Scientist: What surface does this binder cover? The target is an archaeal DUF2267 domain-containing protein, and the binder is a 64-residue minibinder.

Target: MVSYTEKQVAMVSAVSEVLRLRKTMGAMTPEEMMRDLTKFLRYTDKEELKVLMVAAASKALSLITKTPGLRDKEVMGMIVQEMPDMISDVEANLR

Starting binder: MTKKEEREFNKKIDTLVDELMGLLSALKKSKSKKERKELVEEIGGVLKALPKVMKAKREAKAAS

The predicted pose of the binder on its target:
Amino acid sequence: MVSYTEKQVAMVSAVSEVLRLRKTMGAMTPEEMMRDLTKFLRYTDKEELKVLMVAAASKALSLITKTPGLRDKEVMGMIVQEMPDMISDVEANLR
Amino acid sequence: MTKKEEREFNKKIDTLVDELMGLLSALKKSKSKKERKELVEEIGGVLKALPKVMKAKREAKAAS
Repeated sequence: MVSYTEKQVAMVSAVSEVLRLRKTMGAMTPEEMMRDLTKFLRYTDKEELKVLMVAAASKALSLITKTPGLRDKEVMGMIVQEMPDMISDVEANLR
Repeated sequence: MTKKEEREFNKKIDTLVDELMGLLSALKKSKSKKERKELVEEIGGVLKALPKVMKAKREAKAAS
């Protein structure tokens, strides 16, 4: 039903939104970012994609919080590297 | 792996991530169903290529 590519695109789109929010709004709290991201989750009605988008966004927020000097492309690259594991973990939990 | 080899791997990765972020920006701005489909396909291609380069870097580093 949901292709692997569709999962990946949804996840990197969510991360891109986190990076945009950081750059545009400055010192947003994680809670404020997640609230704004909720509007972005309307991207899909599919529950699995929503969970994957939240997982990817949460990981990006964690990286930014722990290492504030990371550039946008460094955050994105780390997410892409971890994406297969994140997808596997989410799918195992949804069963 | 030499410092030069590591720099070349990092440059390839950096280029692919820059392309990915540009495609994502274009996708957000796109209102055309045809254009959005083409962008998704291009993003998919980058997301297929990027892990391969990252894997090659890891294998080259482990072999050295």

Colleague: It covers a helical face where the target's Val9, Val12, Met76 and Val80 form a nonpolar patch, bordered by polar residues such as Gln8, Glu17, Lys73 and Gln81. Two binder helices lie against it. Every structure here, and every gain, loss or tie, is a computed estimate and not a measurement.

Scientist: The first step changes the binder's Asp18 to Ile and Leu24 to Tyr. In helix 1, Asp18 forms a salt bridge with the target's Lys73, and Leu24 rests on its Val12 and Ser13. I can only afford variants that improve binding. Does this qualify?

Colleague: It doesn't; predicted binding falls sharply, and no reliable bound arrangement emerges. Ile gives up the charge pairing and Tyr may crowd the site, but their effects can't be separated.

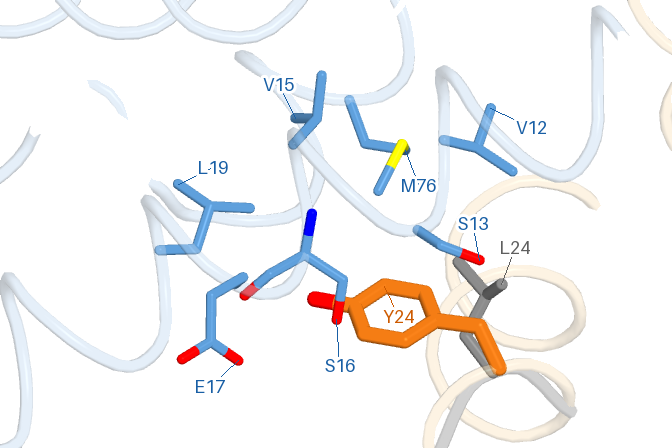
Leu24 to Tyr, overlaid on the earlier pose near the target's Val12 and Ser13, with the old side chain gray, the new one orange and target residues blue. These views use one predicted model apiece and draw its polar contacts as dashes; the text counts only contacts that most of the models share.

Scientist: Assume Leu47 to Ile, in helix 2, where Leu touches the target's Gln8, Val12 and Val80. Is binding predicted to drop?

Colleague: Yes, it is predicted to drop, and the binder's placement becomes uncertain. Ile is just as large and greasy but branches nearer the backbone, so shape probably matters here.

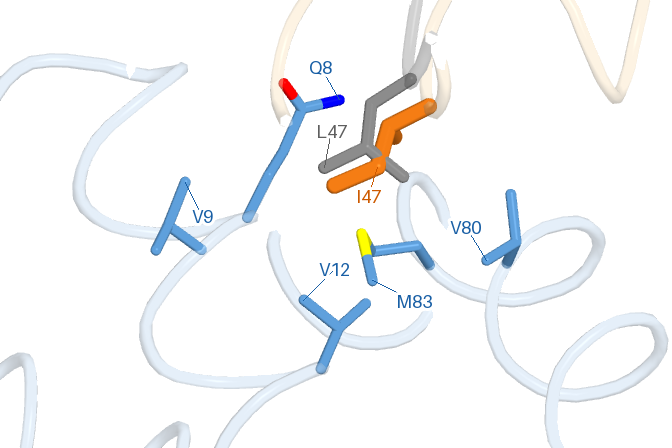
Leu47 to Ile beside the target's Gln8, Val12 and Val80.

Scientist: Leu20, in helix 1, lies against the target's Val12 and Met76. Would Leu20 to Trp compromise the binder's hold?

Colleague: Yes, the predicted hold is far weaker, with no trustworthy pose. The double ring may be too bulky for the space between the helices.

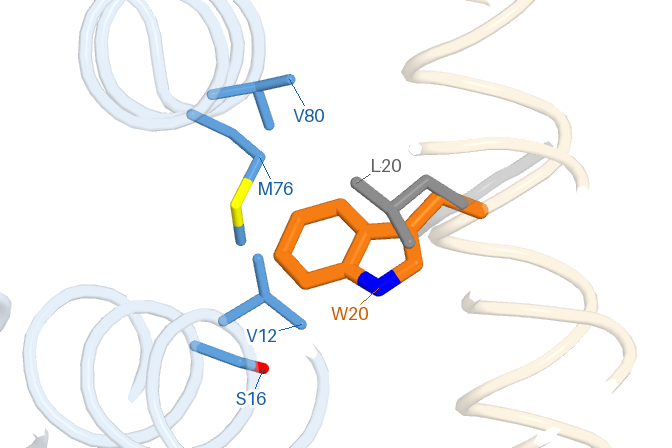
Leu20 to Trp, overlaid on the earlier pose near the target's Val12 and Met76.

Scientist: Asp18 to Trp with Leu20 to Tyr replaces the partner of the target's Lys73 and the leucine on its Val12 and Met76. Keep or toss?

Colleague: Toss; modelled binding is much worse, and the complex has no dependable geometry. The lost salt bridge, a crowding ring at position 20, or both could be responsible.

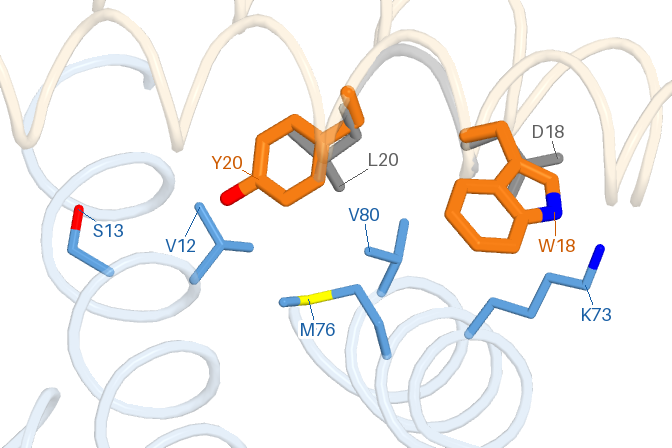
Leu20 to Tyr and Asp18 to Trp, overlaid on the earlier pose near the target's Val12, Lys73 and Met76.

Scientist: Take Leu24 to Trp with Lys28 to Arg. Leu24 covers the target's Val12 and Ser13, while Lys28 pairs with its Glu17 and sits near its like-charged Arg20. Would ordering this give me a better binder?

Colleague: No, a far worse one is predicted, with no settled docking position. Arg preserves the charge, so I suspect the bulk of Trp, though neither is tested alone.

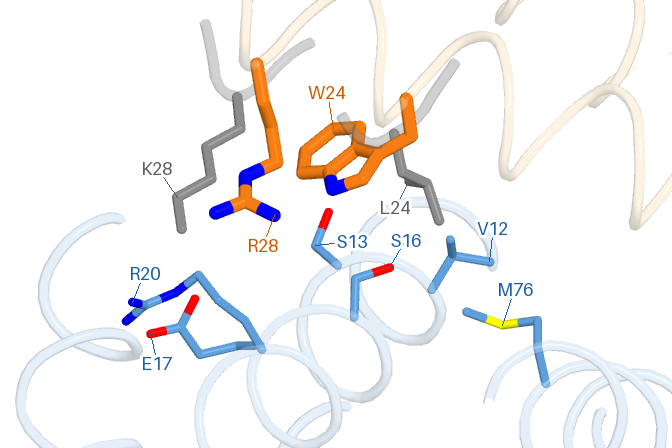
Leu24 to Trp and Lys28 to Arg near the target's Val12, Ser13, Glu17 and Arg20.

Scientist: Rate Leu24 to Ser, a small side chain at that same spot on the target's Val12 and Ser13.

Colleague: Very harmful, by prediction, and the pose is again unreliable. Ser probably leaves Val12 poorly covered. The working design is still the starting sequence.

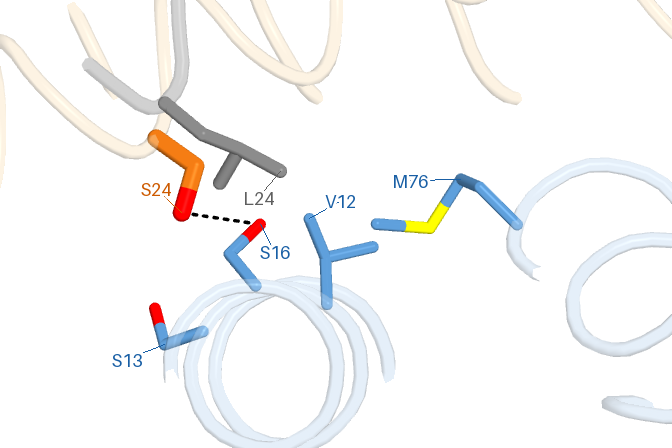
Leu24 to Ser beside the target's Val12 and Ser13.

Scientist: Val17, in helix 1, touches the target's Lys73 and Met76. Does Val17 to Leu earn a place in my budget?

Colleague: It does; predicted binding rises substantially. Leu keeps both contacts and also reaches the target's Gly77, although the binder's Met21 slips off Asp72 and Lys73. Glycine leaves room on a helix surface that the longer side chain probably fills, and Leu also suits a helix better than Val. This becomes the working design.

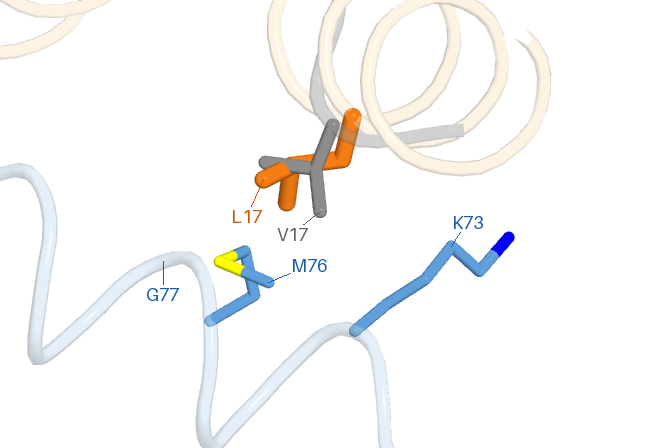
Val17 to Leu against the target's Lys73, Met76 and Gly77.

Scientist: Suppose we add Asp14 to Gly and Leu24 to Ser. Asp14 now forms a salt bridge with the target's Lys73, and Leu24 touches its Val12. Should binding drop?

Colleague: Yes, a steep drop is predicted, without a credible pose. Ser24 was already damaging alone, so this says little about Gly14, although glycine removes a charge and tends to loosen helices.

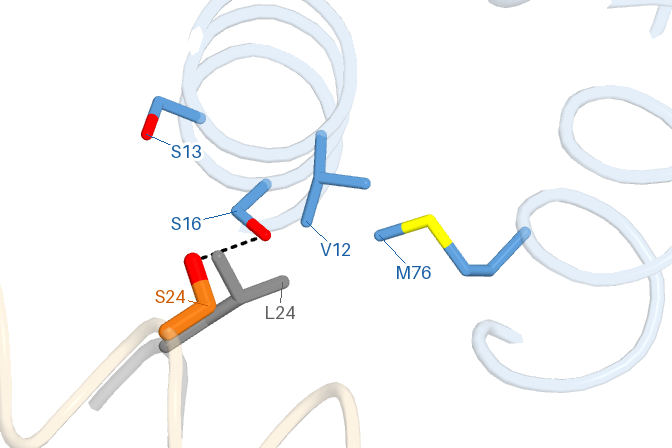
Leu24 to Ser, one of this step's substitutions, near the target's Val12 and Ser13.

Scientist: Val40, in helix 2, leans on the target's Val9. Would Val40 to Lys weaken the hold?

Colleague: Unlikely; the predicted hold stays about the same. Lys only grazes the target's Thr5 and Val9. At this edge its charge can probably stay in water. The working design keeps Val.

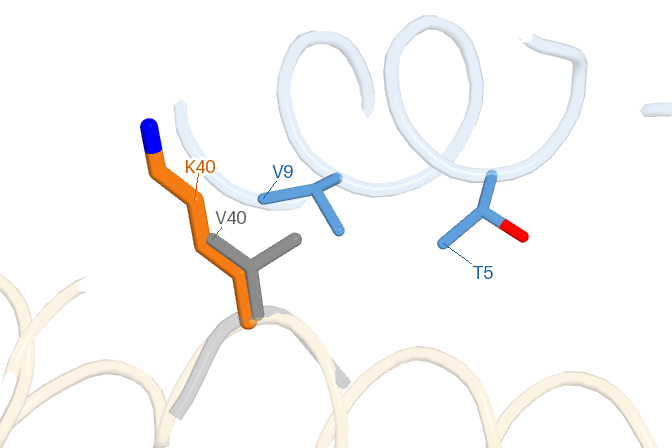
Val40 to Lys near the target's Thr5 and Val9.

Scientist: Next is Met21 to Tyr with Leu47 to Met. Met21, in helix 1, touches the target's Met76, and Leu47 now meets its Gln8, Val12, Val80 and Met83. Keep or toss?

Colleague: Toss; computed binding worsens greatly. Tyr lies against the target's Asp72, Lys73 and Met76 and hydrogen-bonds to the Asp72 backbone, while Met47 retains Leu's partners. The binder's Leu17 loses Gly77 and its Asp18 packs less against Lys73. These contacts don't explain so large a loss, and neither substitution can be singled out.

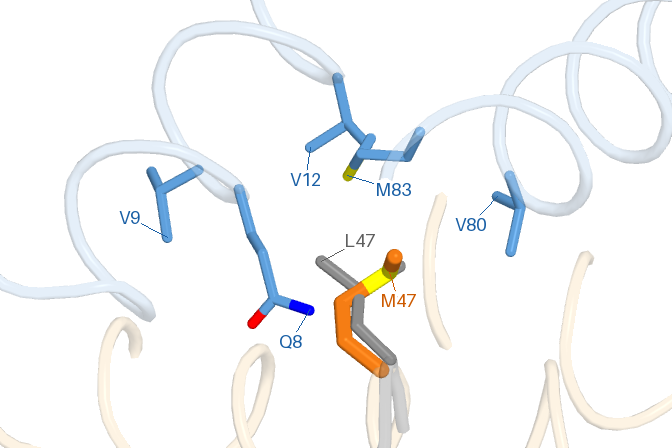
Leu47 to Met, one of this step's substitutions, among the target's Gln8, Val12, Val80 and Met83.

Scientist: Would Leu47 to Tyr, in that pocket of the target's Gln8, Val12, Val80 and Met83, be a better binder to order?

Colleague: No, it is expected to be much worse, and it finds no convincing placement. Together with the Ile result, this suggests a pocket closely fitted to leucine's shape.

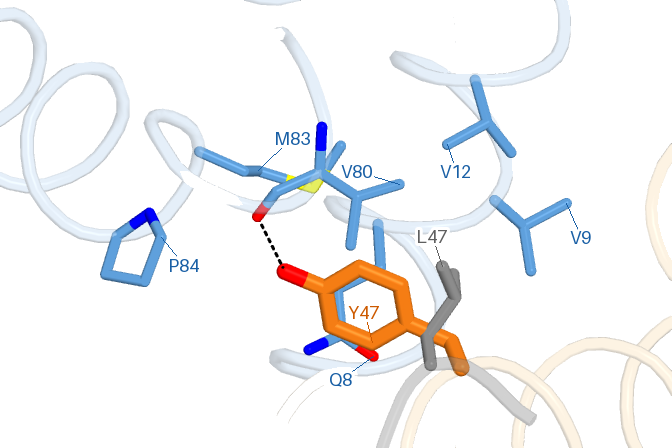
Leu47 to Tyr among the target's Gln8, Val12, Val80 and Met83.

Scientist: Rate Leu20 to Ile with Val40 to Met. At present Leu20 touches the target's Met76, and Val40 its Val9.

Colleague: Harmful, the prediction says. Met40 reaches the target's Glu6 as well as Val9, but Ile20 has no stable contact with the target. Losing Met76 is a plausible cause, though the pair leaves that unproven.

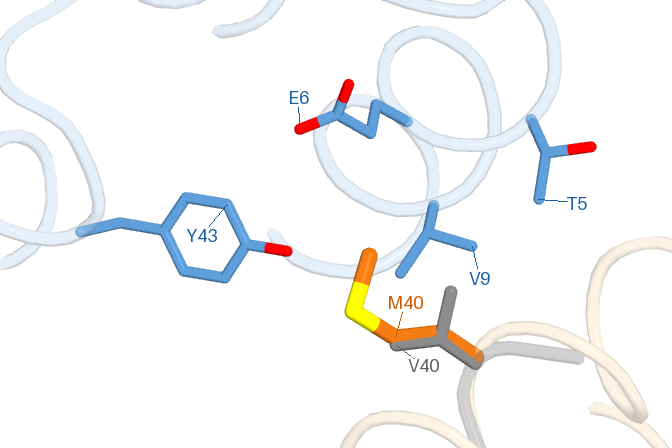
Val40 to Met, one of this step's substitutions, near the target's Glu6 and Val9.

Scientist: Asp18 both rests against the target's Lys73 and pairs with its charge. Does Asp18 to Leu make the budget?

Colleague: It doesn't; predicted binding goes down a long way. Leu18 makes no lasting target contact. The binder's Met21 regains Asp72 and Lys73 and its Leu24 picks up Ser16, while its Leu47 loses Met83. With Asp18 changed alone, the salt bridge looks important, and a nonpolar side chain cannot supply it.

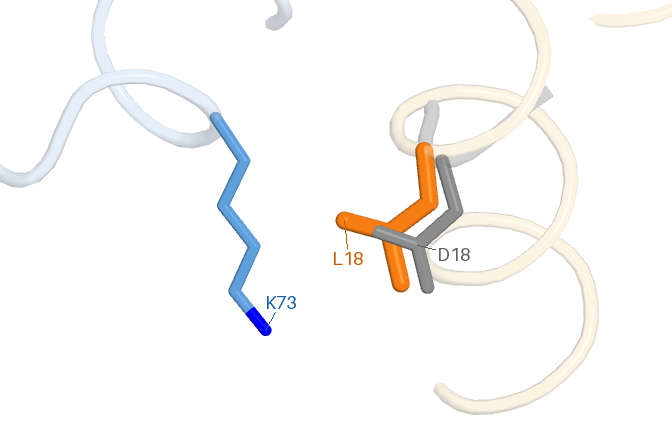
Asp18 to Leu near the target's Lys73.

Scientist: Assume Met21 to Phe, where Met touches just the target's Met76. Is a drop predicted?

Colleague: No, binding is predicted to rise. Phe spreads across the target's Leu19, Asp72, Lys73 and Met76. The binder's Asp14 gains packing on Lys73 as Asp18 loses it, and Leu17 leaves Gly77. The flat ring probably covers this patch better than Met does. The earlier loss with Tyr might therefore reflect its hydroxyl or the accompanying Met47. Phe21 joins Leu17 in the working design.

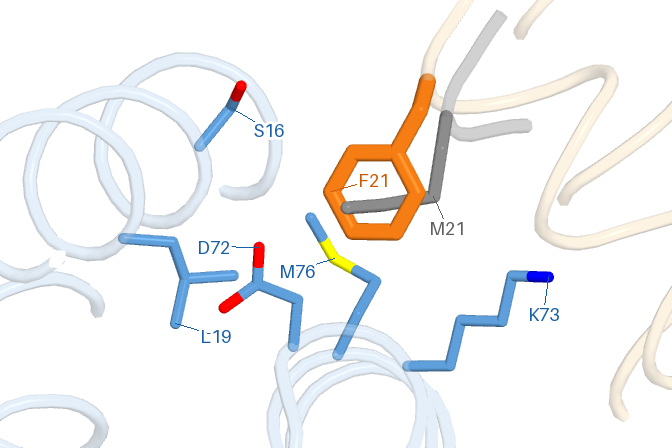
Met21 to Phe against the target's Leu19, Asp72, Lys73 and Met76.

Scientist: Gly44, in helix 2, only brushes the target's Thr5. Would Gly44 to Ala compromise the hold?

Colleague: Yes, the modelled hold weakens, even though Ala now presses on Thr5. The helices may approach so closely here that even a methyl group disturbs the fit.

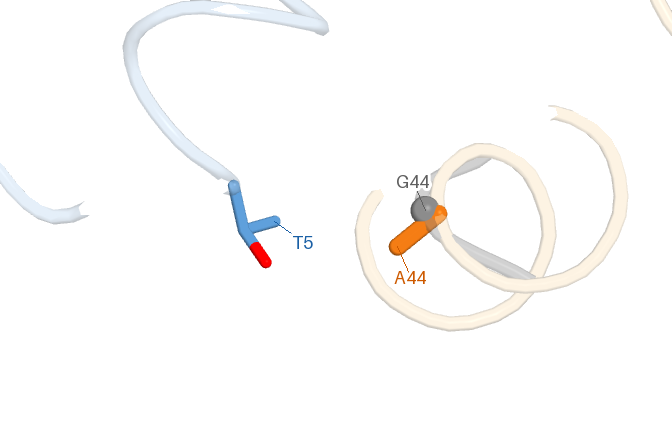
Gly44 to Ala beside the target's Thr5.

Scientist: Phe21 to Asn replaces the ring lying on the target's Leu19, Asp72, Lys73 and Met76. Keep or toss?

Colleague: Toss; predicted binding is far poorer. Asn makes only a glancing contact with Lys73. Being short and polar, it presumably leaves the nonpolar surface uncovered.

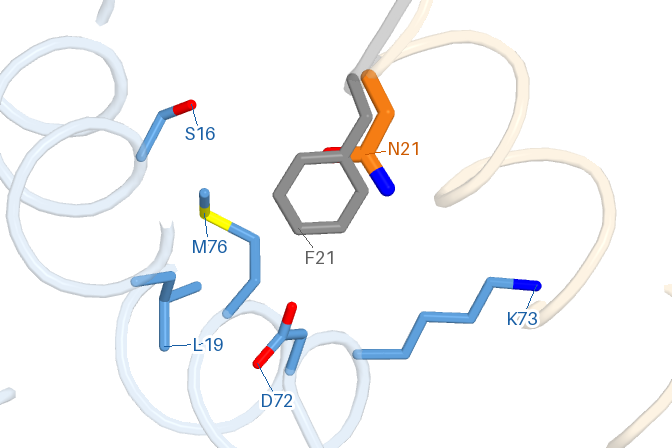
Phe21 to Asn near the target's Leu19, Asp72, Lys73 and Met76.

Scientist: Consider Leu24 to Asn with Leu27 to Glu. Leu24 sits on the target's Val12 and Ser13, and Leu27 skims its Val9 and Ser13. Would that order bring a better binder?

Colleague: No, a worse one is predicted. Asn keeps Val12 and hydrogen-bonds to Ser13, Glu just skims Val9, and the binder's Leu20 gains Val12. The new bond may not repay the cost of placing polar groups by a greasy patch, but either substitution could be responsible.

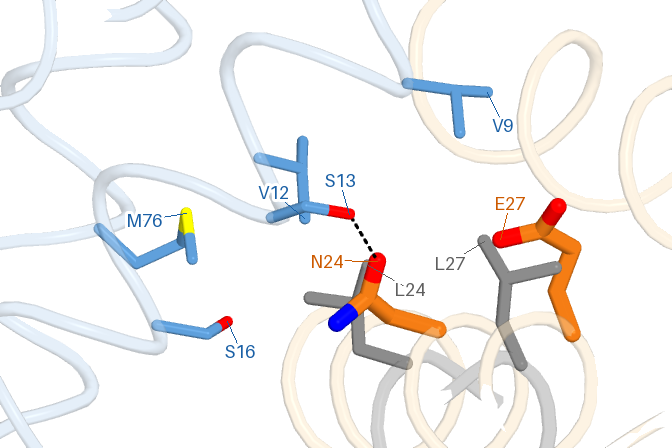
Leu24 to Asn and Leu27 to Glu near the target's Val9, Val12 and Ser13.

Scientist: Rate Gly44 to Gln, again where glycine hardly meets the target's Thr5.

Colleague: Most likely harmful, as modelled. Gln packs against Thr5 and hydrogen-bonds to it, but the binder's Leu24 loses Ser13 and its Val40 loses Val9. As with Ala, adding a side chain seems to cost more than the local contact earns.

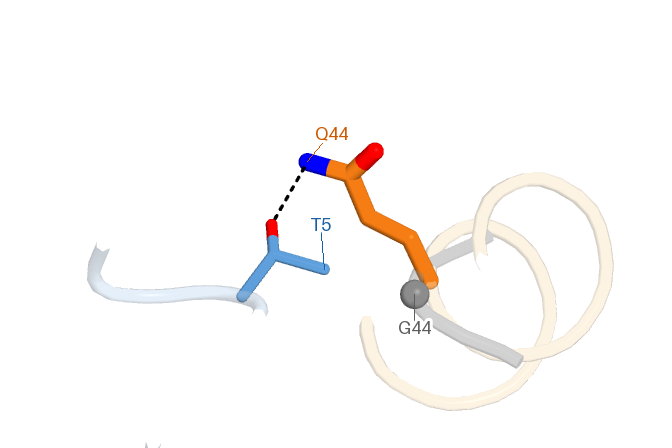
Gly44 to Gln beside the target's Thr5.

Scientist: In helix 2, Pro51 touches the target's Val80, and Met54 its Gly77 and Gln81. Does Pro51 to Gln with Met54 to Gln qualify for the budget?

Colleague: It qualifies; predicted binding goes up. Gln51 stays on the target's Val80 and hydrogen-bonds to its backbone and to Gln8. Gln54 bonds to the Gly77 backbone and rests on Gln81. The binder's Leu17 regains Gly77, and its Arg58 now packs on and bonds to Gln81. Amides probably suit this polar rim, and removing proline may steady the helix, but the credit belongs to the pair. Both are carried forward.

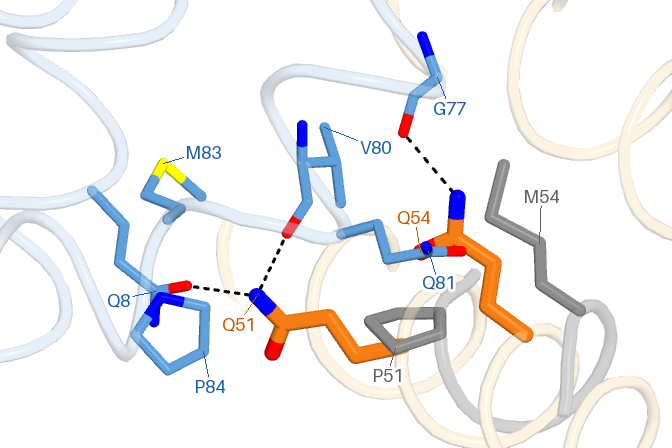
Pro51 to Gln and Met54 to Gln near the target's Gln8, Gly77, Val80 and Gln81.

Scientist: Which design comes out best overall?

Colleague: The one carrying Val17 to Leu, Met21 to Phe, Pro51 to Gln and Met54 to Gln. It is predicted to bind far better than the start, with a confidently modelled interface.

Final binder: MTKKEEREFNKKIDTLLDELFGLLSALKKSKSKKERKELVEEIGGVLKALQKVQKAKREAKAAS

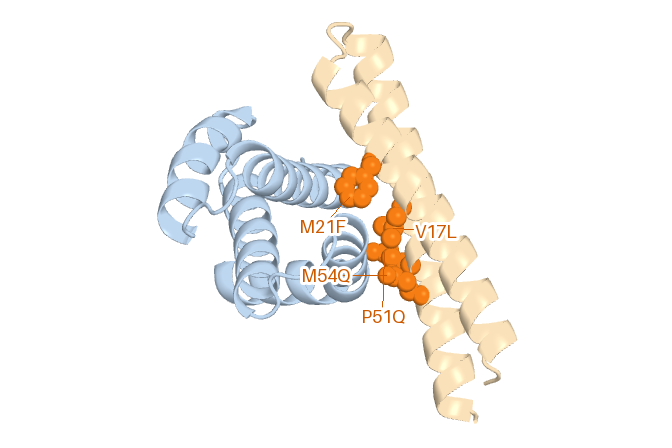
The whole final complex, with the target pale blue, the binder pale orange and side chains that differ from the start as orange spheres.

Scientist: So what does this target want from a binder?

Colleague: The predictions favor a closely fitted nonpolar center. That means binder leucines at 17, 20, 24 and 47 over the target's Val12, Met76, Gly77 and Val80, and Phe21 reaching its Leu19. Around that center they favor polar partners, with Asp18 pairing with the target's Lys73, and Gln51 and Gln54 together bonding to its Gln8 and exposed backbone. The binder's Asp14, Lys28 and Arg58 also make polar contacts, though none is tested alone, and position 40 tolerates Lys.

They argue against large rings at 20, 24 and 47, Ile in place of Leu47, small polar residues at 21 and 24, losing the charge at 18, and growing Gly44. An extra contact or hydrogen bond seems to help only when the rest of the interface still fits.